How does a small protein grip a surface that mixes acidic side chains, which are costly to strip of water, with hydrophobic groups and exposed backbone? This site on a DUF4240 domain-containing protein from Actinomycetes poses that problem for a 65-residue minibinder.

Target sequence: MMDVEEFWALIDEACAEVDAVEPDFDDRRDAIERACEERLVSRTPAEIIQFSLRQWQLRDHAYRYDLWAAAFLIDGWWSDDAFMDFRDGLISLGRHWYERALADPDSLADHPAVRDGGNVLVANEDFNQVAHRAYRRLTGEPDGLDKALEASPEAGPLSAMTEPAGARWDVDDGDEMRRRLPRLAAVFLD

Starting binder sequence: MSIERRAALILAKLKYYLRKRGRPFTIDEEAIYELFTDNGLPYEYFRDDFGDLRDLVRYLRRRDQ

Folding the sequences together gives this model.
């Protein structure tokens, strides 16, 4: 069984391994994917399924307008797909940054990749494939995790959410962005 | 959003796009065209900021130095 604590333990161990060599952020994204995949291939197929479900839960917890607005300033992409990739990116930063971002999206201004005016994206679109690759390597089944998730009662139907949670504001309104996310706005709007 | 910030975002997305495909980073008309067409982001939306695609490539190359 892989609960949220074990999920974060796996992610944070991968982060610690990767960050020990102080990679640039693009290399970090690739290295985190590999480090997580290698840890997952030593788990059971059931644990890999649970990892994917925990990742889904955490992605859903971040489906909020304030994080959407932060993603707009940092990554600039205006779609649900881009926001999904941003949220996977947040998870791949590790527990500390994920929890800080959910507590206060403006705190992402402290992250080195963000603070230095962002020639890199927080988004990590291949991070949702880590569990799929690990499951395939372990079981030999090309679409095995997809089928296992379809059969899992925890996976449920596709999200019925049509919009992020919380108070909405116009992300193209610079004054509103400066009021809501002053630190990120100082980096990206000034 | 400033023109400088829009250019920085396009460069970051181009870098990520090419990296995901195992391709070396390059700023040229073909790579930029692929970025916009593959992401469903028609260049027409950026024309007022940057002019034609050749002008955008020139601007991005200057910024990236």
């Amino acid at each position: 069984m892989m609960d949220v604590e074990e999920f974060w333990a796996l992610i944070d161990e991968a982060c610690a391994e990767v960050d020990a060599v102080e990679p640039d952020f693009d290399d970090r994204r690739d290295a985190i994917e590999r480090a997580c995949e290698e840890r997952l291939v030593s788990r059971t197929p059931a644990e890999i399924i649970q990892f994917s479900l925990r990742q889904w839960q955490l992605r859903d917890h971040a489906y909020r307008y304030d994080l959407w607005a932060a993603a707009f300033l940092i990554d600039g992409w205006w779609s649900d797909d881009a926001f999904m990739d941003f949220r996977d990116g947040l998870i791949s930063l590790g527990r500390h940054w994920y929890e800080r971002a959910l507590a206060d999206p403006d705190s992402l201004a402290d992250h080195p990749a963000v603070r230095d005016g962002g020639n890199v994206l927080v988004a990590n679109e291949d991070f949702n494939q880590v569990a799929h690759r690990a499951y395939r390597r372990l079981t030999g089944e090309p679409d095995g995790l997809d089928k296992a998730l379809e059969a899992s009662p925890e996976a449920g139907p596709l999200s019925a959410m049509t919009e992020p949670a919380g108070a909405r504001w116009d992300v193209d309104d610079g004054d509103e962005m400066r009021r809501r996310l002053p630190r990120l706005a100082a980096v990206f709007l000034d | 959003m400033s023109i400088e910030r829009r250019a920085a975002l396009i460069l970051a997305k181009l870098k990520y796009y090419l990296r995901k495909r195992g391709r070396p980073f390059t700023i040229d008309e073909e790579a930029i065209y692929e970025l916009f067409t593959d992401n469903g982001l028609p260049y027409e939306y950026f024309r007022d900021d940057f002019g034609d695609l050749r002008d955008l490539v020139r601007y991005l190359r200057r910024r990236d130095q």

All structures and outcomes here are computed rather than measured, with each effect resting on a model's assessment of the predicted interface. Each variant is compared with the current lead, initially the starting binder. All swaps are in the binder.

## Variant 1

Problem: What follows from changing lysine 13 to histidine in helix 1 and asparagine 39 to lysine in helix 2?

Solution: The pair is expected to help and becomes the current lead. His13 keeps the hydrogen bond to the target's Asp75 backbone and the contact with Leu121, but loses Trp77. Position 39, previously unengaged, forms a salt bridge with target Glu125, a plausible though unisolated source of the gain.

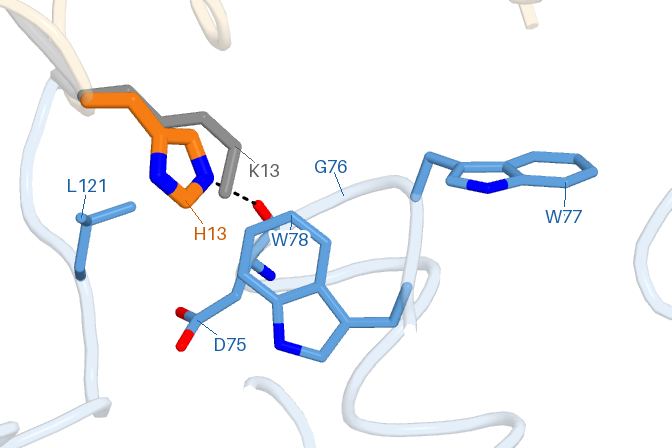
Lysine 13 (gray) to histidine (orange), with target residues including Asp75, Trp77 and Leu121 in blue. Throughout, dashed lines are the polar contacts of just the one model drawn; a bond that most other predictions lack is treated as absent in the text.

## Variant 2

Problem: How does the design fare with tyrosine 16 to arginine in helix 1 and leucine 41 to valine in a loop?

Solution: Predicted binding is about the same, so the lead stays. Arg16 trades tyrosine's contact with target Leu121 for a salt bridge to Glu125, but lies near the target's positive Arg29. Val41 rests against target Trp77, which leucine only grazed. These effects may cancel.

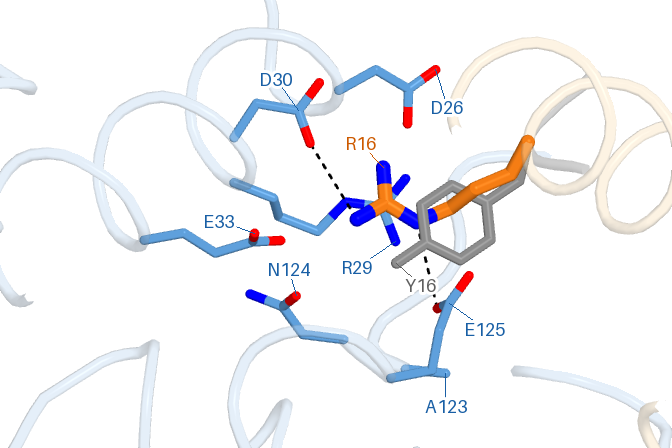
Tyrosine 16 to arginine, with target Arg29, Asp30 and Glu125.

## Variant 3

Problem: What is the effect of arginine 5 to tryptophan and histidine 13 to lysine, both in helix 1?

Solution: The predicted loss is large, and the model cannot place the binder reliably. In the lead, Arg5 hydrogen-bonds to the backbone of target Leu73 and Ile74. Tryptophan lacks arginine's array of donors, making it the likelier cause, since Lys13 is tolerated in the starting binder.

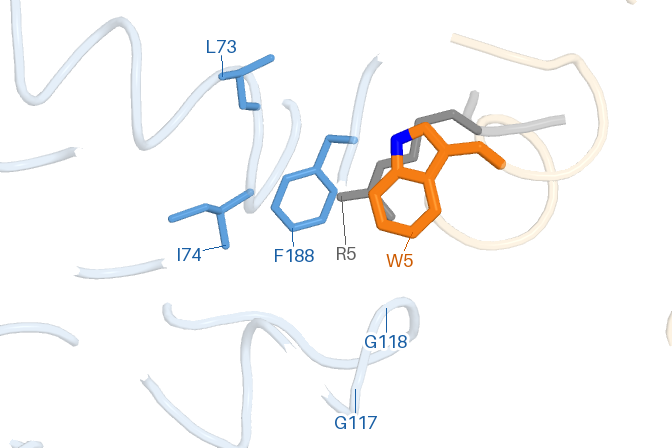
Arginine 5 to tryptophan, with target Leu73, Ile74 and Phe188.

## Variant 4

Problem: What happens when histidine 13 to tyrosine joins two loop swaps, isoleucine 27 to valine and glutamine 65 to arginine?

Solution: This variant is less likely to bind, by the model. Tyr13 retains histidine's contacts with target Asp75 and Leu121, and neither loop position engages the target before or after. The contacts leave the loss unexplained.

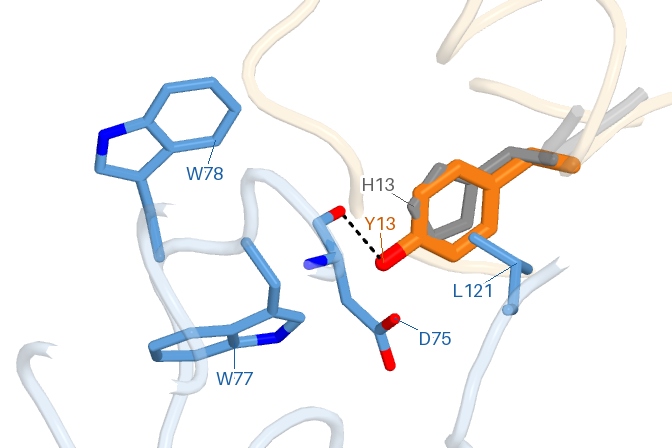
Histidine 13 to tyrosine, with target Asp75, Trp77 and Leu121.

## Variant 5

Problem: What comes of pairing arginine 19 to lysine, in helix 1, with leucine 41 to valine?

Solution: A predicted gain makes this the current lead. Lys19 keeps the salt bridge to target Asp27 while giving up Asp26 and Asp30. The binder's Val41 and Phe36 now both lie against target Trp77. The shorter valine may let them close around that ring, although the same packing brings no net gain in variant 2.

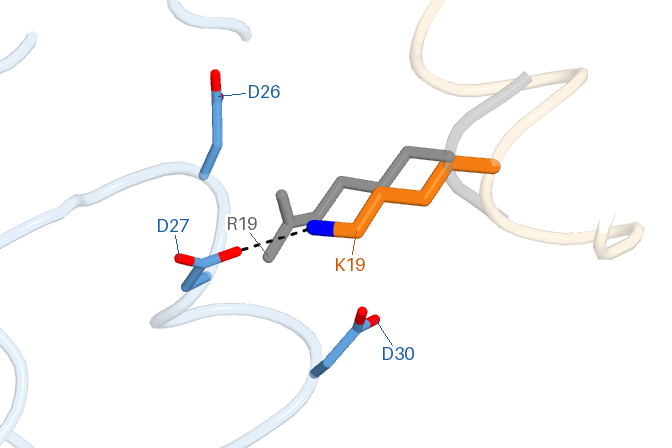
Arginine 19 to lysine, with target Asp26, Asp27 and Asp30.

## Variant 6

Problem: How do histidine 13 to isoleucine and tyrosine 16 to glutamine affect the design?

Solution: They are expected to hurt badly. Ile13 still meets target Trp77 and Leu121, but its side chain cannot hydrogen-bond to Asp75. Gln16 reaches the backbone of target Ala123 while abandoning tyrosine's contacts with Arg29, Leu121 and Glu125. Either loss could be responsible.

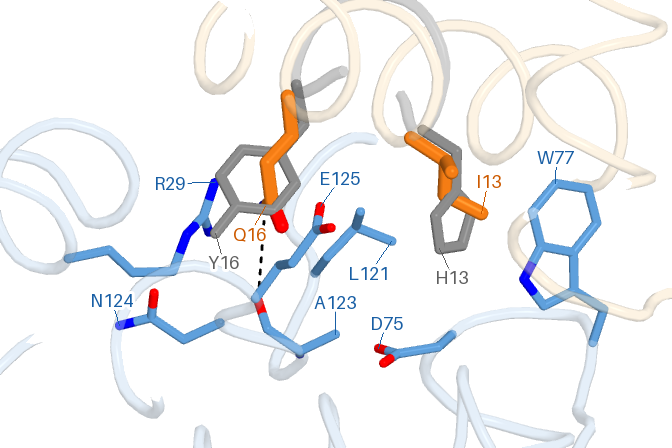
Tyrosine 16 to glutamine and histidine 13 to isoleucine, with target Arg29, Asp75, Leu121 and Ala123.

## Variant 7

Problem: What results from histidine 13 to lysine, lysine 19 to arginine and valine 41 to leucine?

Solution: Restoring these starting residues gives a predicted loss. Lys13 matches histidine's contacts, and Arg19 regains target Asp30. However, binder Phe36 leaves target Trp77, and binder Arg6 loses its salt bridge to target Asp172. The recovered charge pairing apparently does not compensate.

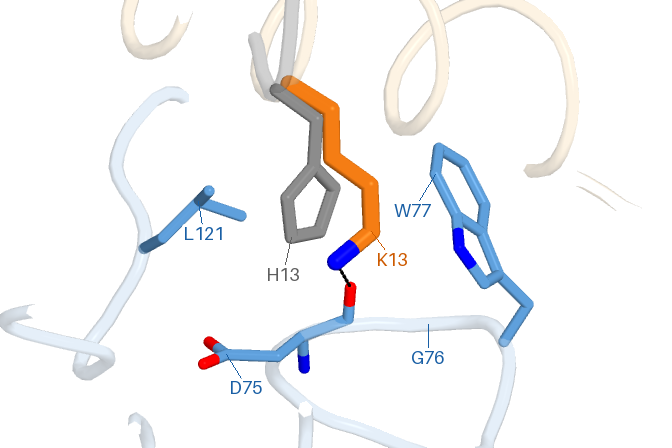
Histidine 13 to lysine, with target Asp75, Trp77 and Leu121.

## Variant 8

Problem: What about arginine 5 to tyrosine together with tyrosine 45 to phenylalanine in helix 3?

Solution: By the model, binding is much less likely. Tyr5 holds on to target Leu73 and Phe188 but lacks arginine's bonds to the Ile74 and Gly118 backbone. Without a hydroxyl, Phe45 loses the hydrogen bond to target Asp172 and leans on Trp78 instead. Both swaps remove hydrogen bonds, so both may contribute.

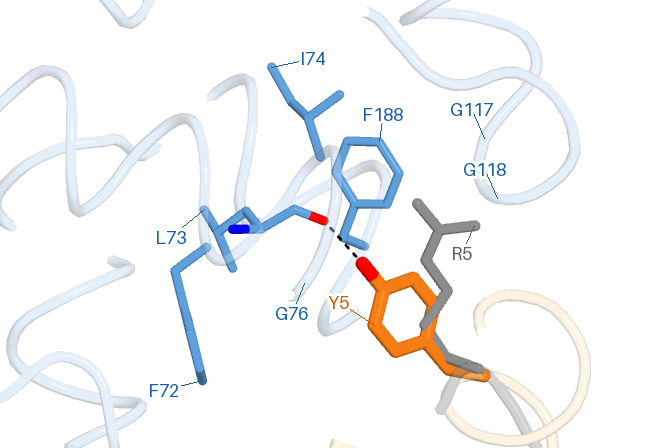
Arginine 5 to tyrosine, with target Leu73, Ile74, Gly118 and Phe188.

## Variant 9

Problem: How does the design respond to phenylalanine 36 to tryptophan, in helix 2, and tyrosine 45 to asparagine?

Solution: The swaps are expected to hurt. Although larger than phenylalanine, Trp36 only brushes target Trp77. Asn45 gives up target Asp172 and scarcely reaches Trp78. One side chain may be too bulky to settle and the other too short.

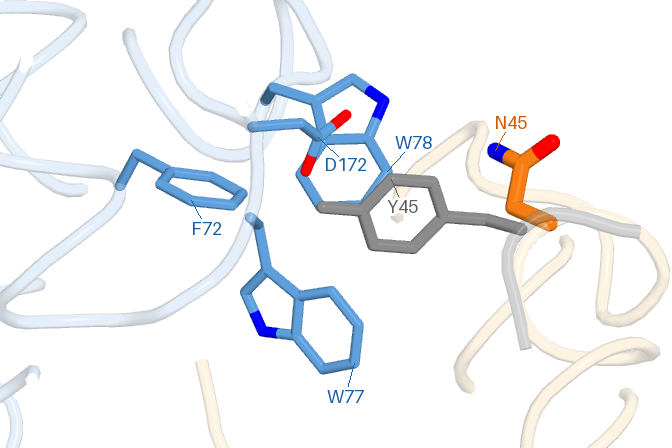
Tyrosine 45 to asparagine, with target Trp77, Trp78 and Asp172.

## Variant 10

Problem: What follows from alanine 8 to serine in helix 1 and arginine 54 to glutamate in helix 4?

Solution: The prediction hardly moves, and the lead stands. Either residue at position 8 just skims target Asn119, while position 54 has no lasting partner. Binder Arg6 loses its bridge to target Asp172, suggesting that this pairing is dispensable.

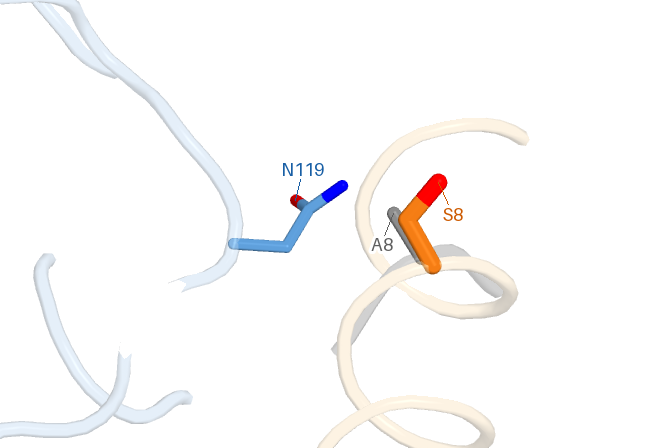
Alanine 8 to serine, with target Asn119.

## Variant 11

Problem: What do arginine 5 to valine and phenylalanine 36 to serine do together?

Solution: They bring a large predicted loss, and the binder docks differently. Val5 cannot reproduce arginine's hydrogen bonds and instead sits against target Phe72, Asp172 and Leu189. The small, polar Ser36 loses target Trp77. Releasing both attachments probably explains the shift.

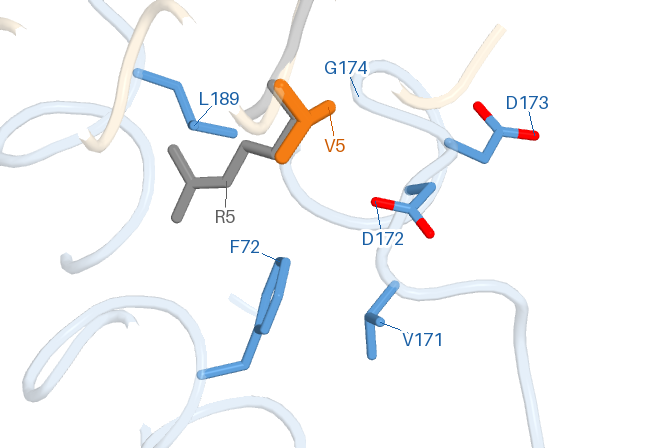
Arginine 5 to valine, with the old binder overlaid on the new pose beside target Phe72, Asp172 and Leu189.

## Variant 12

Problem: How does methionine 1 to leucine, at the binder's tip, fare with tyrosine 16 to phenylalanine and tyrosine 45 to phenylalanine?

Solution: These conservative swaps are expected to hurt greatly. Leu1 preserves the contact with target Phe72. Phe16 loses target Leu121 and the bond to the Glu125 backbone, while Phe45 again exchanges Asp172 for Trp78. The missing hydroxyls are plausible causes, though neither is tested alone.

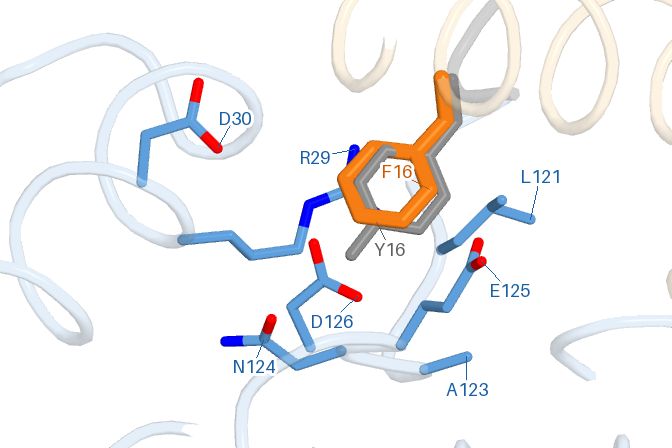
Tyrosine 16 to phenylalanine, with target Arg29, Leu121 and Glu125.

## Variant 13

Problem: What is the effect of lysine 39 to histidine with phenylalanine 46 to tryptophan in helix 3?

Solution: The model makes binding less likely. In the lead, Lys39 pairs with target Asp85 and Glu125 and hydrogen-bonds to Ser79. The mostly neutral histidine trades these for contacts with target Trp77, which position 46 touches with either ring. Lost charge pairing seems the likelier cause.

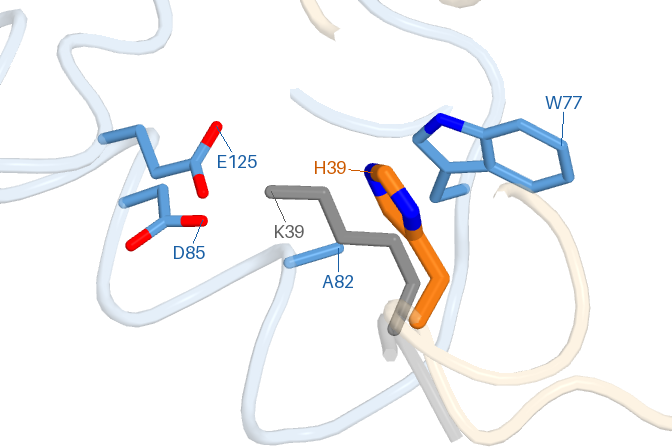
Lysine 39 to histidine, with target Trp77, Asp85 and Glu125.

## Variant 14

Problem: What comes of tyrosine 16 to arginine, tyrosine 45 to tryptophan and phenylalanine 46 to tyrosine?

Solution: The variant is more likely to bind, by the model, and becomes the current lead. Arg16 leaves target Leu121 and Glu125 and pairs with Asp30, though still near Arg29. Trp45 gives up target Asp172 to spread across Trp77, Trp78 and Ser79, and Tyr46 replaces packing against Trp77 with a hydrogen bond. Broader coverage of this target loop may drive the gain, but no swap is isolated.

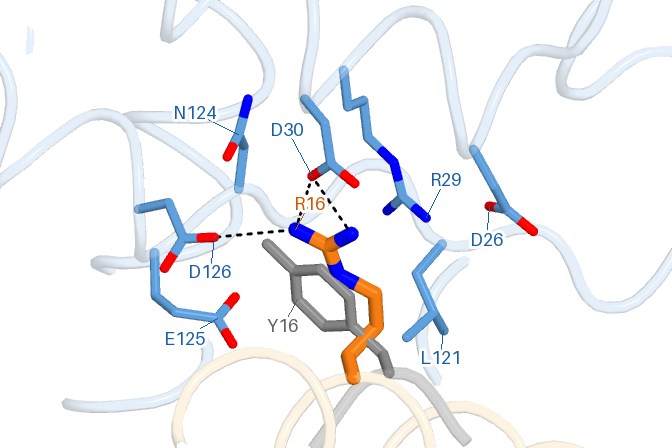
Tyrosine 16 to arginine, with target Arg29, Asp30 and Glu125.

## Variant 15

Problem: What happens with threonine 37 to glutamate in helix 2 and arginine 58 to glutamate in helix 4?

Solution: A large loss is predicted. Neither position holds the target before or after, yet binder Ala8, Leu35 and Trp45 lose target Asn119, Trp77 and Ser79, respectively. Repulsion between the added negative charge and the acidic site is one possible reason.

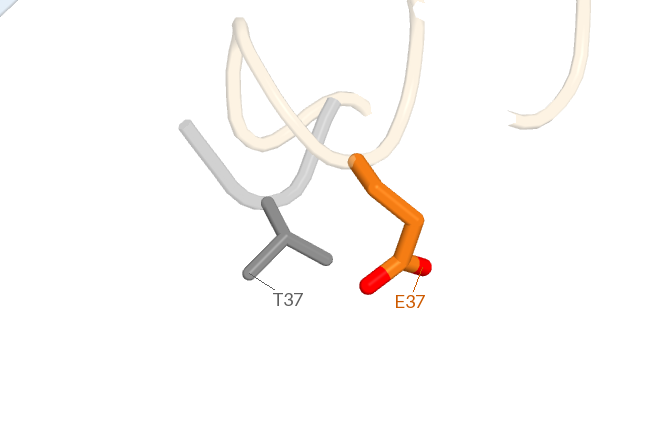
Threonine 37 to glutamate, with no target residue close enough to draw.

## Variant 16

Problem: How does the design take threonine 26 to valine in a loop and leucine 53 to proline in helix 4?

Solution: Expected binding is essentially unchanged, so the lead is kept. Proline can disrupt a helix, but neither position has a steady target partner before or after, which may explain the tolerance.

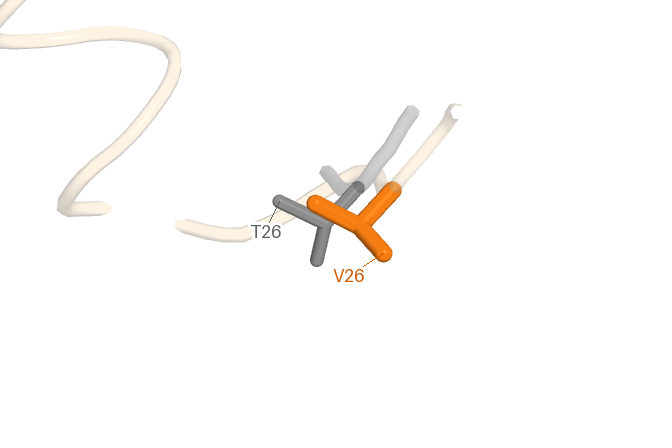
Threonine 26 to valine, with no target residue within drawing range.

## Variant 17

Problem: What if threonine 26 to valine comes with another loop swap, aspartate 28 to threonine?

Solution: This pair is expected to hurt severely. Both positions remain unengaged, but binder Arg5 and Ala8 lose target Asn119, and binder Lys39 loses target Trp77. Since Val26 is tolerated in variant 16, suspicion falls on position 28, perhaps through loop shape. Direct contacts do not explain it.

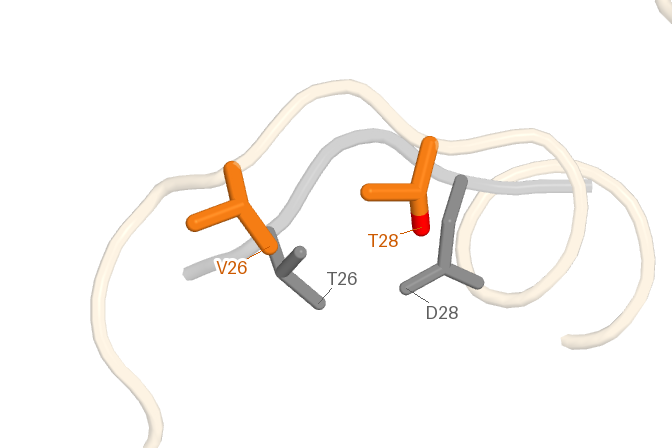
Threonine 26 to valine and aspartate 28 to threonine, with no target residue near enough to show.

## What this target wants

The best design is variant 14, which carries forward the swaps of variants 1 and 5. By the model, it is far more likely to bind than the starting binder, and its interface is confidently predicted.

Final binder sequence: MSIERRAALILAHLKRYLKKRGRPFTIDEEAIYELFTDKGVPYEWYRDDFGDLRDLVRYLRRRDQ

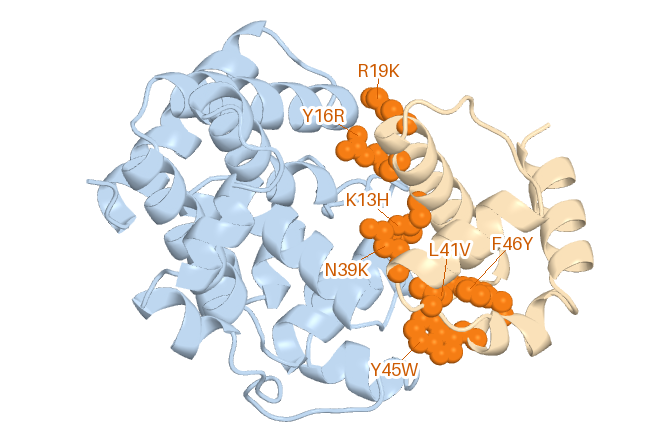
The final complex, with the target pale blue, the binder pale orange and side chains that differ from the start as orange spheres.

On binder helix 1, the predictions favor arginine at position 5 for several hydrogen bonds to the target backbone, and a donor such as histidine at 13 for the backbone of target Asp75. Position 16 suits tyrosine or arginine, which combine packing with a polar bond. Lysines at 19 and 39 meet the target's acidic groups. Around target Trp77, the favored arrangement is hydrophobic binder residues at 35, 36 and 41, a broad ring at 45 and a hydrogen-bonding tyrosine at 46.

With the caution that swaps are only tested in groups, the predictions argue against replacing the binder's Arg5, Phe36 or Lys39, putting phenylalanine at 16 or 45, or making 37 and 58 acidic together. Even residues without a target partner, such as binder Asp28, may be unsafe to change.